Designing an antibody Fv against cytochrome c oxidase subunit 6B2-like

The target is cytochrome c oxidase subunit 6B2-like from Syrphini, possibly a single domain of it: MPKKKEPVEIKLGSVPKDPRFPSQNQTRYCYESYCDYFRCMKKLEVGQDQESCNYFKKAFTVMCPNDWISKWNDQREAGTFPGRI

The starting Fv (chains H: and L:, each numbered sequentially; unprefixed residues are the target's): VH: EVQLVESGGGLVQPGGSLRLSCVASGLLSPFARESWVRQAPGKGLEWVSAINLVLDRIYYSDSVKGRFTISRDSSMNTLYLQMDSLRVEDTAVYFCARQEANPDDIFSFVPTPINYWGQGTLVTVSS VL: QSVVTQPPSVSAAPGQKVTISCSGGSFGDPRIRVSWYQQLPGTAPKLLIYDNSKRPSGIPDRFSGSKSGTSATLDITGLQTGDEADYYCGTYDVSRKAVVFGGGTKLTVL

Backbone model:
């Protein structure tokens, strides 16, 4: 029975590169990709295709440990998430 | 104007199954939670289950965990509640409910109120 | 788990004011917001008050809400026979990720 996703070995070729974040700063890239996905979603108009935001979703899903994502989602539902989106 | 229409209620024996549907129409925000809330005859409101459409998270009350399954068809804007192993105490009017986030608050996810309610569909569990 | 408590019933004469209370341990947290719902006989609930004190469009200003300490109140002035209904307060339980309702208050207008 799976308990949680094992730590992901992040490979630069497995997600689209973002020139704003050097490859050496993977933790920051993980966090910023998480925030950027929801910022992207916030900008969508009713009926607009969400696929333009999937770039960021793929990035943070690959780059971030599942328990970090889960904690951030919990914080957002509680209103205690520290990031500005 | 958002409208919610439930269907699928009826009479069923204990241990039976029933599937409720709720079709949402109108100008729907993608930043929403969709819920089932029930009310047993002569009793108050009891939250049953919800799906957070932004985070893809599903929650159940302890009274229904393991027996009820919430799901959604995004293409048809339809929320479902699959009810298995029904008991007499599940007898209630089941309301579809929708909470839409204020655009200024959408990522704090501190819940907004239940903005929209359906008319309810009656489930009677009786031998 | 959160417990939200309401009196089972209140009554007052037409034209008078009534106050319906709602108590919750978590209400002292300013991030916790209270909503009120009106359920007329035989109908679905309707949102009456949100964010402690705000009225949705279409709700007259004789309905007002407030929250202070561990208590929230719904005030209804100028009572009409059409206000006879069940009133529920509701709030969000952060640890359970769930809406919690009070037990409801039956308003009788006599």
């Amino acid at each position: 029975m799976p308990k949680k996703k094992e730590p992901v070995e992040i490979k630069l070729g497995s997600v689209p590169k973002d020139p704003r974040f050097p490859s050496q700063n993977q933790t920051r890239y993980c966090y910023e990709s998480y925030c950027d996905y929801f910022r992207c979603m916030k900008k969508l108009e009713v009926g607009q295709d969400q696929e333009s935001c999937n770039y960021f979703k793929k990035a943070f899903t690959v780059m971030c440990p599942n328990d970090w994502i889960s904690k951030w989602n919990d914080q957002r539902e509680a209103g205690t998430f520290p990031g500005r989106i | 104007e958002v409208q919610l229409v439930e269907s699928g209620g009826g009479l069923v024996q204990p241990g039976g199954s029933l599937r409720l549907s709720c079709v949402a129409s109108g100008l729907l925000s993608p930043f929403a939670r969709e819920s089932w809330v029930r009310q047993a005859p002569g009793k108050g409101l009891e939250w049953v289950s919800a799906i957070n459409l932004v985070l893809d998270r599903i929650y159940y009350s302890d009274s229904v965990k393991g027996r009820f399954t919430i799901s959604r068809d995004s293409s048809m804007n339809t929320l479902y509640l699959q009810m298995d192993s029904l008991r007499v105490e599940d007898t209630a009017v089941y309301f579809c409910a929708r909470q839409e986030a204020n655009p200024d608050d959408i990522f704090s996810f501190v819940p907004t109120p239940i903005n929209y309610w359906g008319q309810g569909t009656l489930v009677t569990v009786s031998s | 788990q959160s417990v939200v408590t309401q009196p089972p019933s209140v009554s007052a004469a037409p034209g008078q004011k009534v106050t319906i209370s709602c108590s919750g341990g978590s209400f002292g947290d300013p991030r916790i917001r209270v909503s009120w719902y009106q359920q007329l006989p035989g109908t679905a609930p309707k949102l009456l008050i949100y964010d402690n004190s705000k009225r949705p469009s279409g709700i007259p200003d004789r309905f007002s809400g407030s929250k202070s300490g561990t208590s929230a109140t719904l005030d209804i002035t100028g009572l009409q026979t059409g206000d006879e209904a069940d009133y529920y307060c509701g709030t969000y339980d952060v640890s359970r990720k769930a809406v919690v309702f009070g037990g409801g208050t039956k308003l009788t207008v006599l």

Every structure and effect here comes from comparing computer-predicted interfaces, not from measurement.

1. What does H:P111R/L:Y92L/L:R96F do to the starting design? It is expected to enhance affinity, and the variant becomes the reference. The start has no reliable binding pose, whereas now L:Phe96 in CDR-L3 rests against Glu77 and Ala78. H:Arg111 and L:Leu92 make no lasting contact. The ring may supply useful nonpolar surface, but the three edits share the credit.

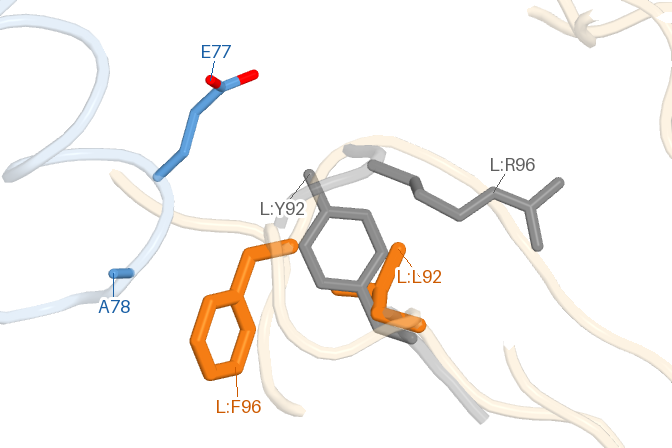
L:R96F and L:Y92L near Glu77 and Ala78, with the old binder overlaid on the new pose, old side chains in gray, new ones in orange and target residues in blue. Only one of the repeated predictions is pictured each time, with dashes for its possible hydrogen bonds; only those that persist from model to model count as bonds in the text.

2. How does H:L55K fare in CDR-H2? It is expected to reduce affinity sharply. H:Leu55 lies against Phe38, Asn73 and Glu77, and with lysine no dependable pose remains. Burying a charge beside the Phe38 ring probably costs more than nearby Glu77 can repay.

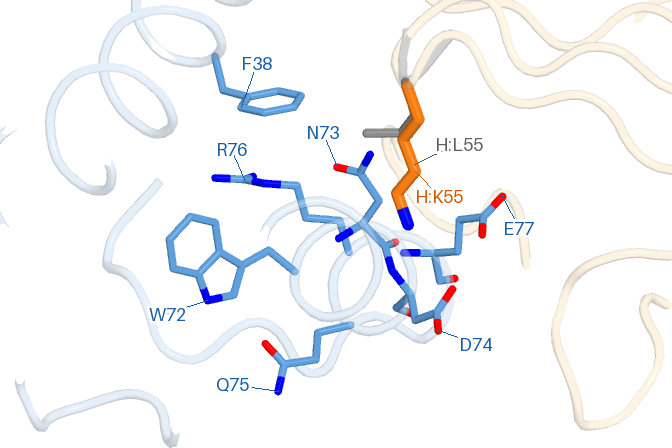
H:L55K overlaid on the earlier pose, near Phe38, Asn73 and Glu77.

3. Does H:L27V matter in CDR-H1? Predicted affinity hardly moves, so the reference stays. Leucine only grazes Val46, while valine settles against it. This small hydrophobic contact seems to add little.

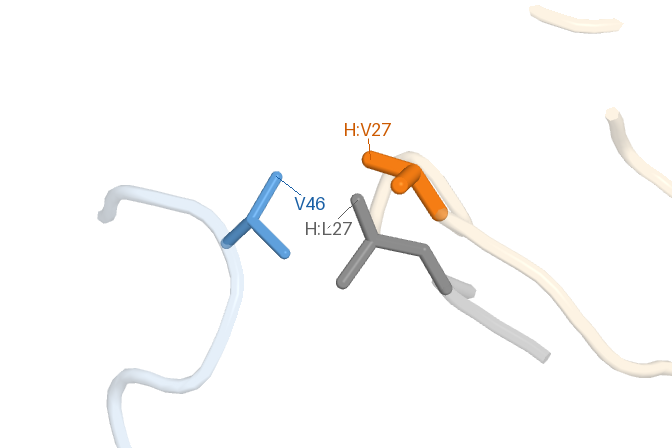
H:L27V beside Val46.

4. What comes of H:V54H/H:S108T? A large drop in affinity is expected. In the reference, H:Val54 leans on Phe38, and H:Ser108 in CDR-H3 brushes Arg76, Glu77 and Gly79. The variant has no credible pose. A bulkier, polar histidine may fit poorly against Phe38, though the round cannot separate the edits.

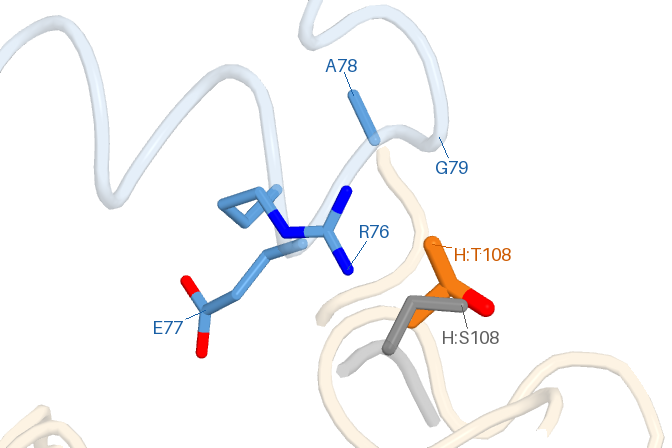
H:S108T near Arg76, Glu77 and Gly79.

5. And H:L53A, in CDR-H2? This edit is expected to reduce affinity. Leucine skims Gln50, alanine skims Lys57, and elsewhere L:Lys97 loses its salt bridge to Asp74. Such light contacts explain little, so the effect may be indirect.

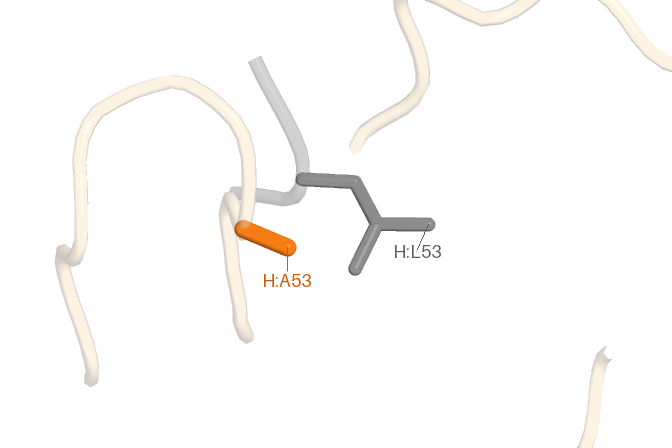
H:L53A, with no target residue close enough to draw.

6. Where does H:L27Y/H:L53R/L:R31P lead? Affinity is expected to fall. H:Tyr27 sits more firmly on Val46, H:Arg53 still just reaches Gln50, and H:Phe107 gains contact with Arg76. In CDR-L1, proline gives up the faint contacts of L:Arg31 with Ala78 and Thr80. These changes do not clearly account for the loss.

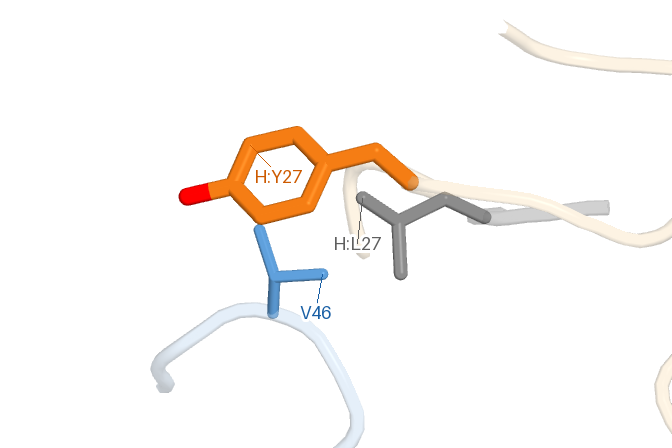
H:L27Y beside Val46.

7. What follows from H:L27W/H:Y59R/H:S108Y? The set is expected to reduce affinity greatly, and the pose becomes uncertain. H:Tyr59 in CDR-H2 both presses on Glu77 and hydrogen-bonds to it in the reference, while H:Leu27 and H:Ser108 touch the target lightly. Losing the tyrosine or crowding the interface with new rings could be responsible.

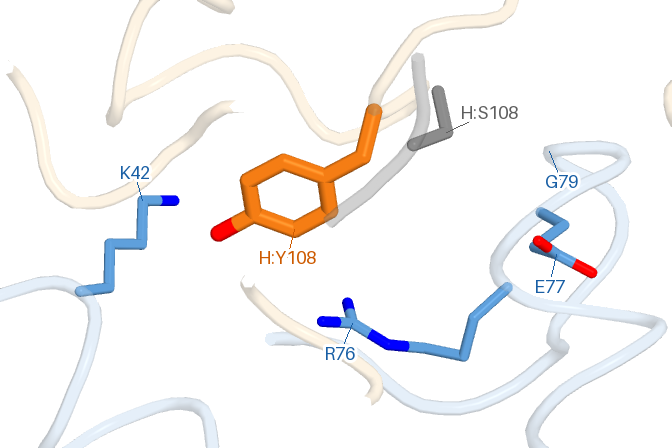
H:S108Y near Lys42, Arg76, Glu77 and Gly79.

8. What is the effect of H:L53T/L:G28N/L:F96R? Expected affinity is essentially unchanged, and the edits are not kept. H:Thr53 grazes Gln50 as leucine does, and L:Asn28, like glycine, stays off the target. L:Arg96 gives up the ring's contacts with Glu77 and Ala78. The packing of H:Tyr59 and the L:Lys97 salt bridge also go, while H:Phe31 gains Leu44 and H:Phe107 gains Arg76, perhaps compensating. L:Phe96 thus appears dispensable here.

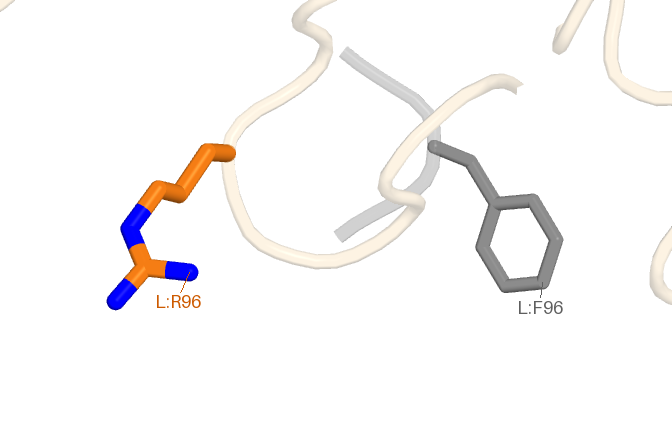
L:F96R, with the old binder overlaid on the new pose and no target residue close enough to draw.

9. How does the design respond to H:P30L/H:V54P? The pair is expected to enhance affinity and gives the new reference. H:Pro30 in CDR-H1 only brushes Glu45, Val46, Gln48 and Gln50, but leucine nestles against Met41, Leu44 and Gln50. H:Pro54 extends valine's Phe38 contact to Tyr37 and Met41. H:Phe31 gains Phe38, and H:Leu55 trades Asn73 and Glu77 for Tyr37 and Lys57. Fuller burial of this hydrophobic patch likely outweighs the lost salt bridge between H:Asp56 and Lys57.

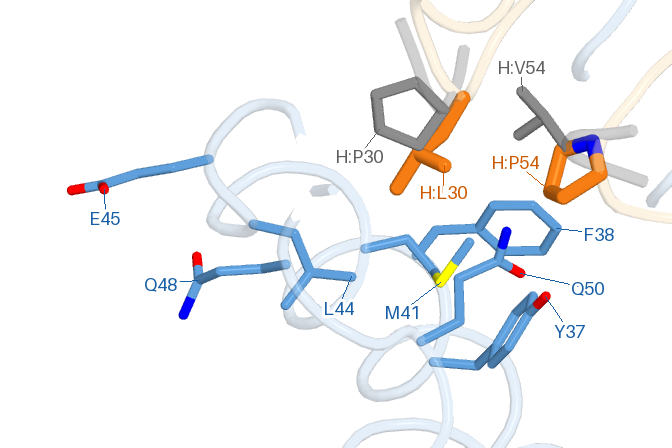
H:P30L and H:V54P near Tyr37, Phe38, Met41, Leu44 and Gln50.

10. What about H:N52P in CDR-H2? Affinity is expected to drop steeply. H:Asn52 hydrogen-bonds to Glu77, and proline has no donor to offer. H:Leu30 also slides from Met41 and Gln50 to Glu45 and Val46, and H:Phe31 leaves Phe38. Proline's constrained backbone may therefore disturb more than one bond.

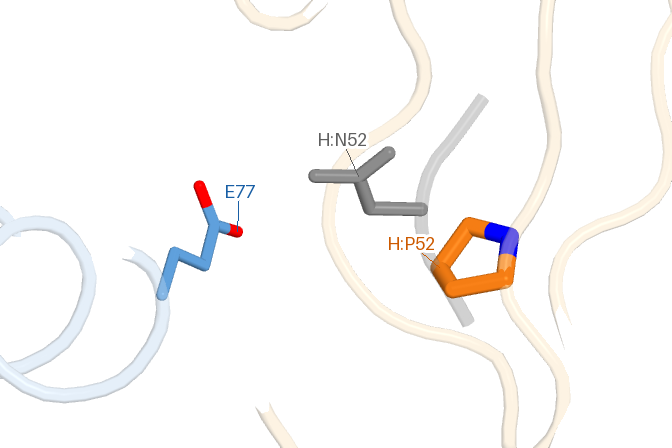
H:N52P near Glu77.

11. Does H:S108Q make a difference? No real change in affinity is expected, so serine stays. It hydrogen-bonds to the Glu77 backbone, whereas the longer glutamine lies along Glu77 and Gly79, apparently an even trade.

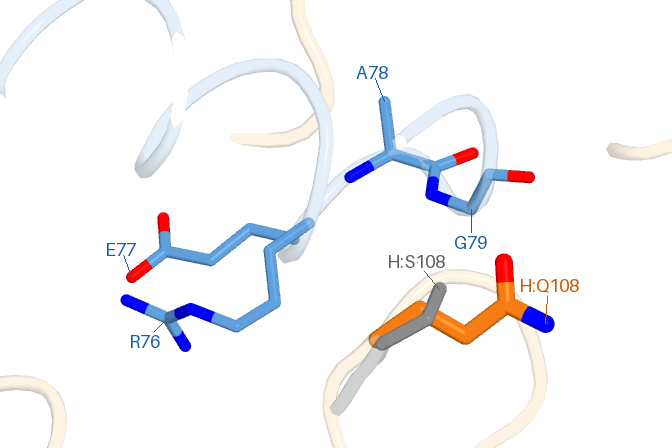
H:S108Q near Glu77 and Gly79.

12. What happens with H:R57L/H:Y59E/H:F107G? Together they are expected to reduce affinity. In CDR-H2, H:Leu57 keeps arginine's contact with Asn73 but not its salt bridges to Asp74 and Glu77. H:Glu59 loses the hydrogen bond to Glu77 and brings a like charge. Glycine strips away the ring of H:Phe107, which covers Phe38, Lys42, Arg76 and Ile85. A new salt bridge from L:Lys97 to Glu77 seems too little to compensate.

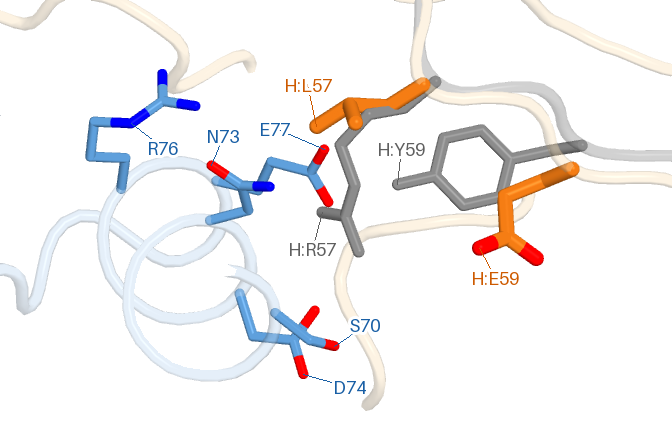
H:R57L and H:Y59E near Asn73, Asp74 and Glu77.

13. How does H:L30G/H:P54V/H:S108T compare with the reference? Lower affinity is expected. H:Gly30 exchanges leucine's packing for a backbone hydrogen bond to Gln50. H:Val54 keeps Phe38 and bonds to Tyr37 through its backbone, but loses Met41. H:Thr108 preserves serine's hydrogen bond, while H:Asn52 loses its own. The arrangement partly reverts to that before round 9, suggesting that backbone bonds do not replace hydrophobic coverage here.

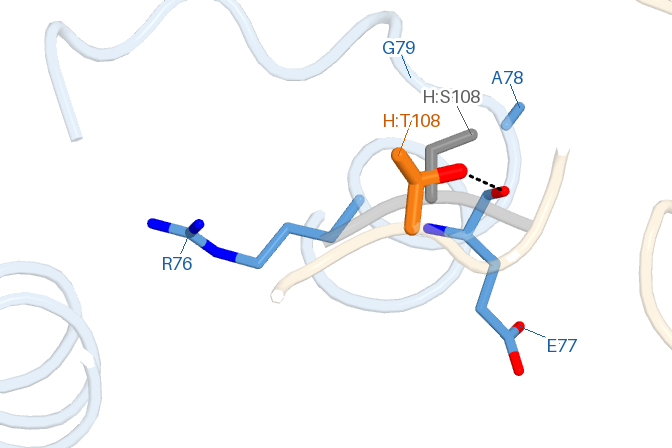
H:S108T near Arg76, Glu77 and Gly79.

14. What does H:L28A/H:L55F/H:Y59N bring? Affinity is expected to hold steady, and the reference stands. H:Ala28 in CDR-H1 grazes Val46 as leucine does. H:Phe55 retains Tyr37 and Phe38 and swaps Lys57 and Phe60 for Met41, which H:Leu30 vacates along with Leu44 and Gln50. H:Asn59 drops the Glu77 hydrogen bond, while H:Arg57 draws closer to that residue. Unlike lysine, a nonpolar ring seems acceptable at H:55.

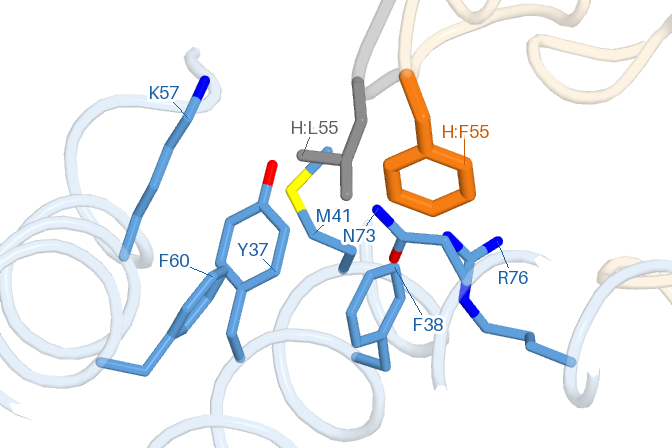
H:L55F near Tyr37, Phe38, Met41, Lys57 and Phe60.

15. And H:R57L/H:V110H? This pair is expected to reduce affinity. H:Leu57 again holds Asn73 but forfeits both salt bridges. In CDR-H3, H:Val110 sits on Ala78, whereas histidine merely skims Glu77, Ala78 and Gly79. Alongside round 12, this points to a role for the arginine's charge, though H:R57L is never tested alone.

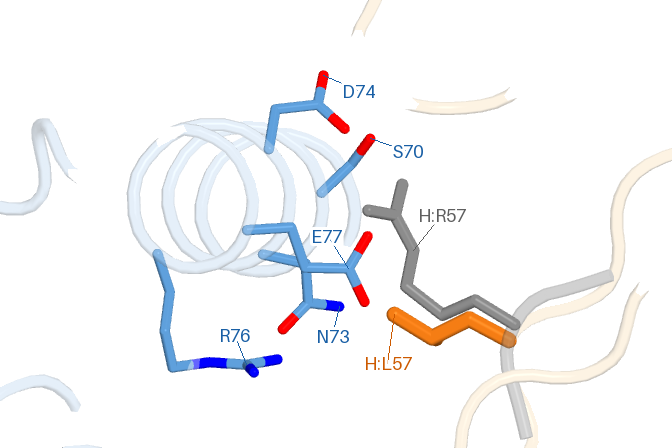
H:R57L near Asn73, Asp74 and Glu77.

16. What results from H:F31T/H:S108P? Predicted affinity stays about level, and neither edit is retained. H:Phe31 spans Phe38, Met41 and Lys42, while threonine reaches only Lys42. H:Pro108 loses the Glu77 hydrogen bond, and H:Leu55 and H:Phe107 shed some packing. New backbone hydrogen bonds from H:Leu28 to Val46 and from H:Leu30 to Leu44 may balance these losses.

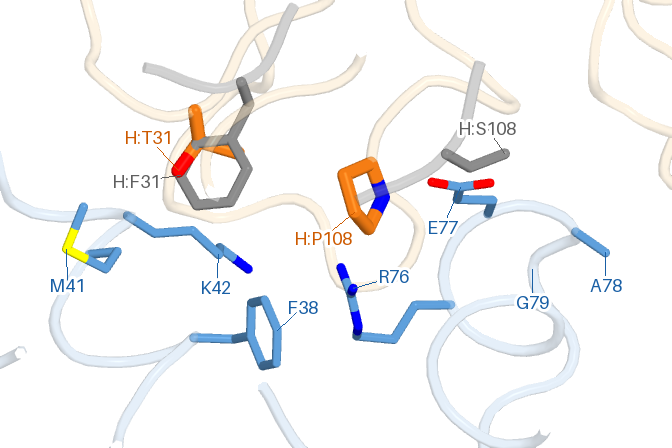
H:F31T and H:S108P near Phe38, Met41, Lys42, Arg76 and Glu77.

17. What does H:L28T change? It is expected to enhance affinity, and the variant takes over as the reference. Both side chains only graze Val46, but neighboring H:Leu30 moves from Gln50 onto Val46. The smaller, polar threonine may let the loop seat that leucine against a more hydrophobic partner.

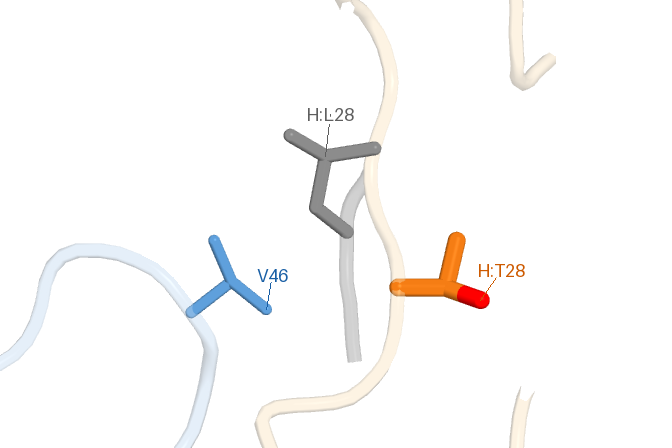
H:L28T near Val46, with the old binder overlaid on the new pose.

18. How does H:F31Y/H:P103A/L:R31L turn out? A major reduction in affinity is expected. H:Tyr31 keeps Met41 and Lys42 and hydrogen-bonds to the Lys42 backbone, but loses Phe38, and the pose shifts. H:Ala103 in CDR-H3, like proline, makes no stable contact, and L:Leu31 brushes Thr80 as arginine does. The added hydroxyl or a looser CDR-H3 could cause the shift, but neither is isolated.

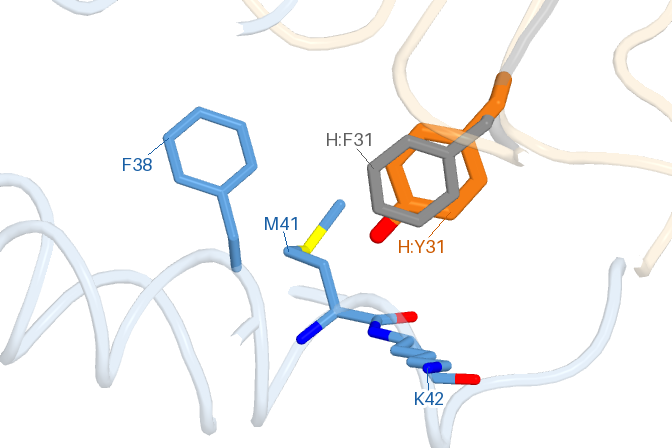
H:F31Y near Phe38, Met41 and Lys42.

The best design is that of round 17, carrying H:L28T/H:P30L/H:V54P/H:P111R/L:Y92L/L:R96F. Its interface is confidently modelled, and its expected affinity is far above the start's: VH: EVQLVESGGGLVQPGGSLRLSCVASGLTSLFARESWVRQAPGKGLEWVSAINLPLDRIYYSDSVKGRFTISRDSSMNTLYLQMDSLRVEDTAVYFCARQEANPDDIFSFVRTPINYWGQGTLVTVSS VL: QSVVTQPPSVSAAPGQKVTISCSGGSFGDPRIRVSWYQQLPGTAPKLLIYDNSKRPSGIPDRFSGSKSGTSATLDITGLQTGDEADYYCGTLDVSFKAVVFGGGTKLTVL

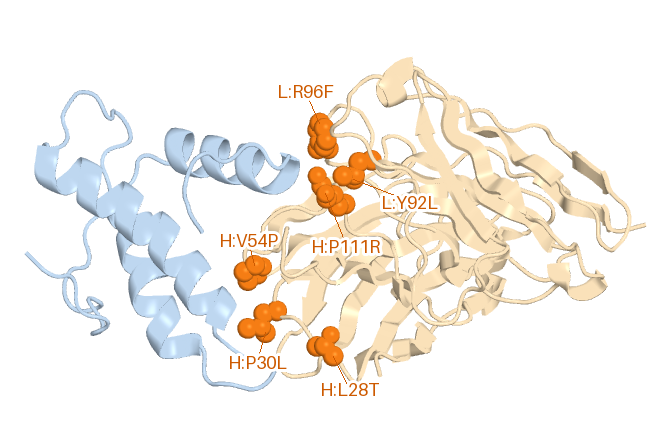
The final complex, with the target in pale blue, the binder in pale orange and side chains that differ from the start as orange spheres.

The predictions favor nonpolar cover for Tyr37, Phe38, Met41, Leu44 and Val46, supplied by H:Leu30, H:Phe31, H:Pro54 and H:Leu55, with threonine nearby at H:28. At acidic Asp74 and Glu77, they favor positive charge and hydrogen-bond donors: H:Arg57 bridges both, while H:Asn52 and the more replaceable H:Tyr59 bond to Glu77. Hydrophobic side chains complete the interface, with H:Ile106 on Lys42, H:Phe107 on Arg76 and Ile85, and H:Val110 and L:Phe96 on Ala78.

The clearest edits to avoid are lysine at H:55, proline at H:52 and alanine at H:53, each predicted to weaken binding alone. Combinations that remove the charge at H:57, put histidine at H:54 or trade the packing at H:30 and H:54 for backbone bonds are also disfavored, though the blame is shared.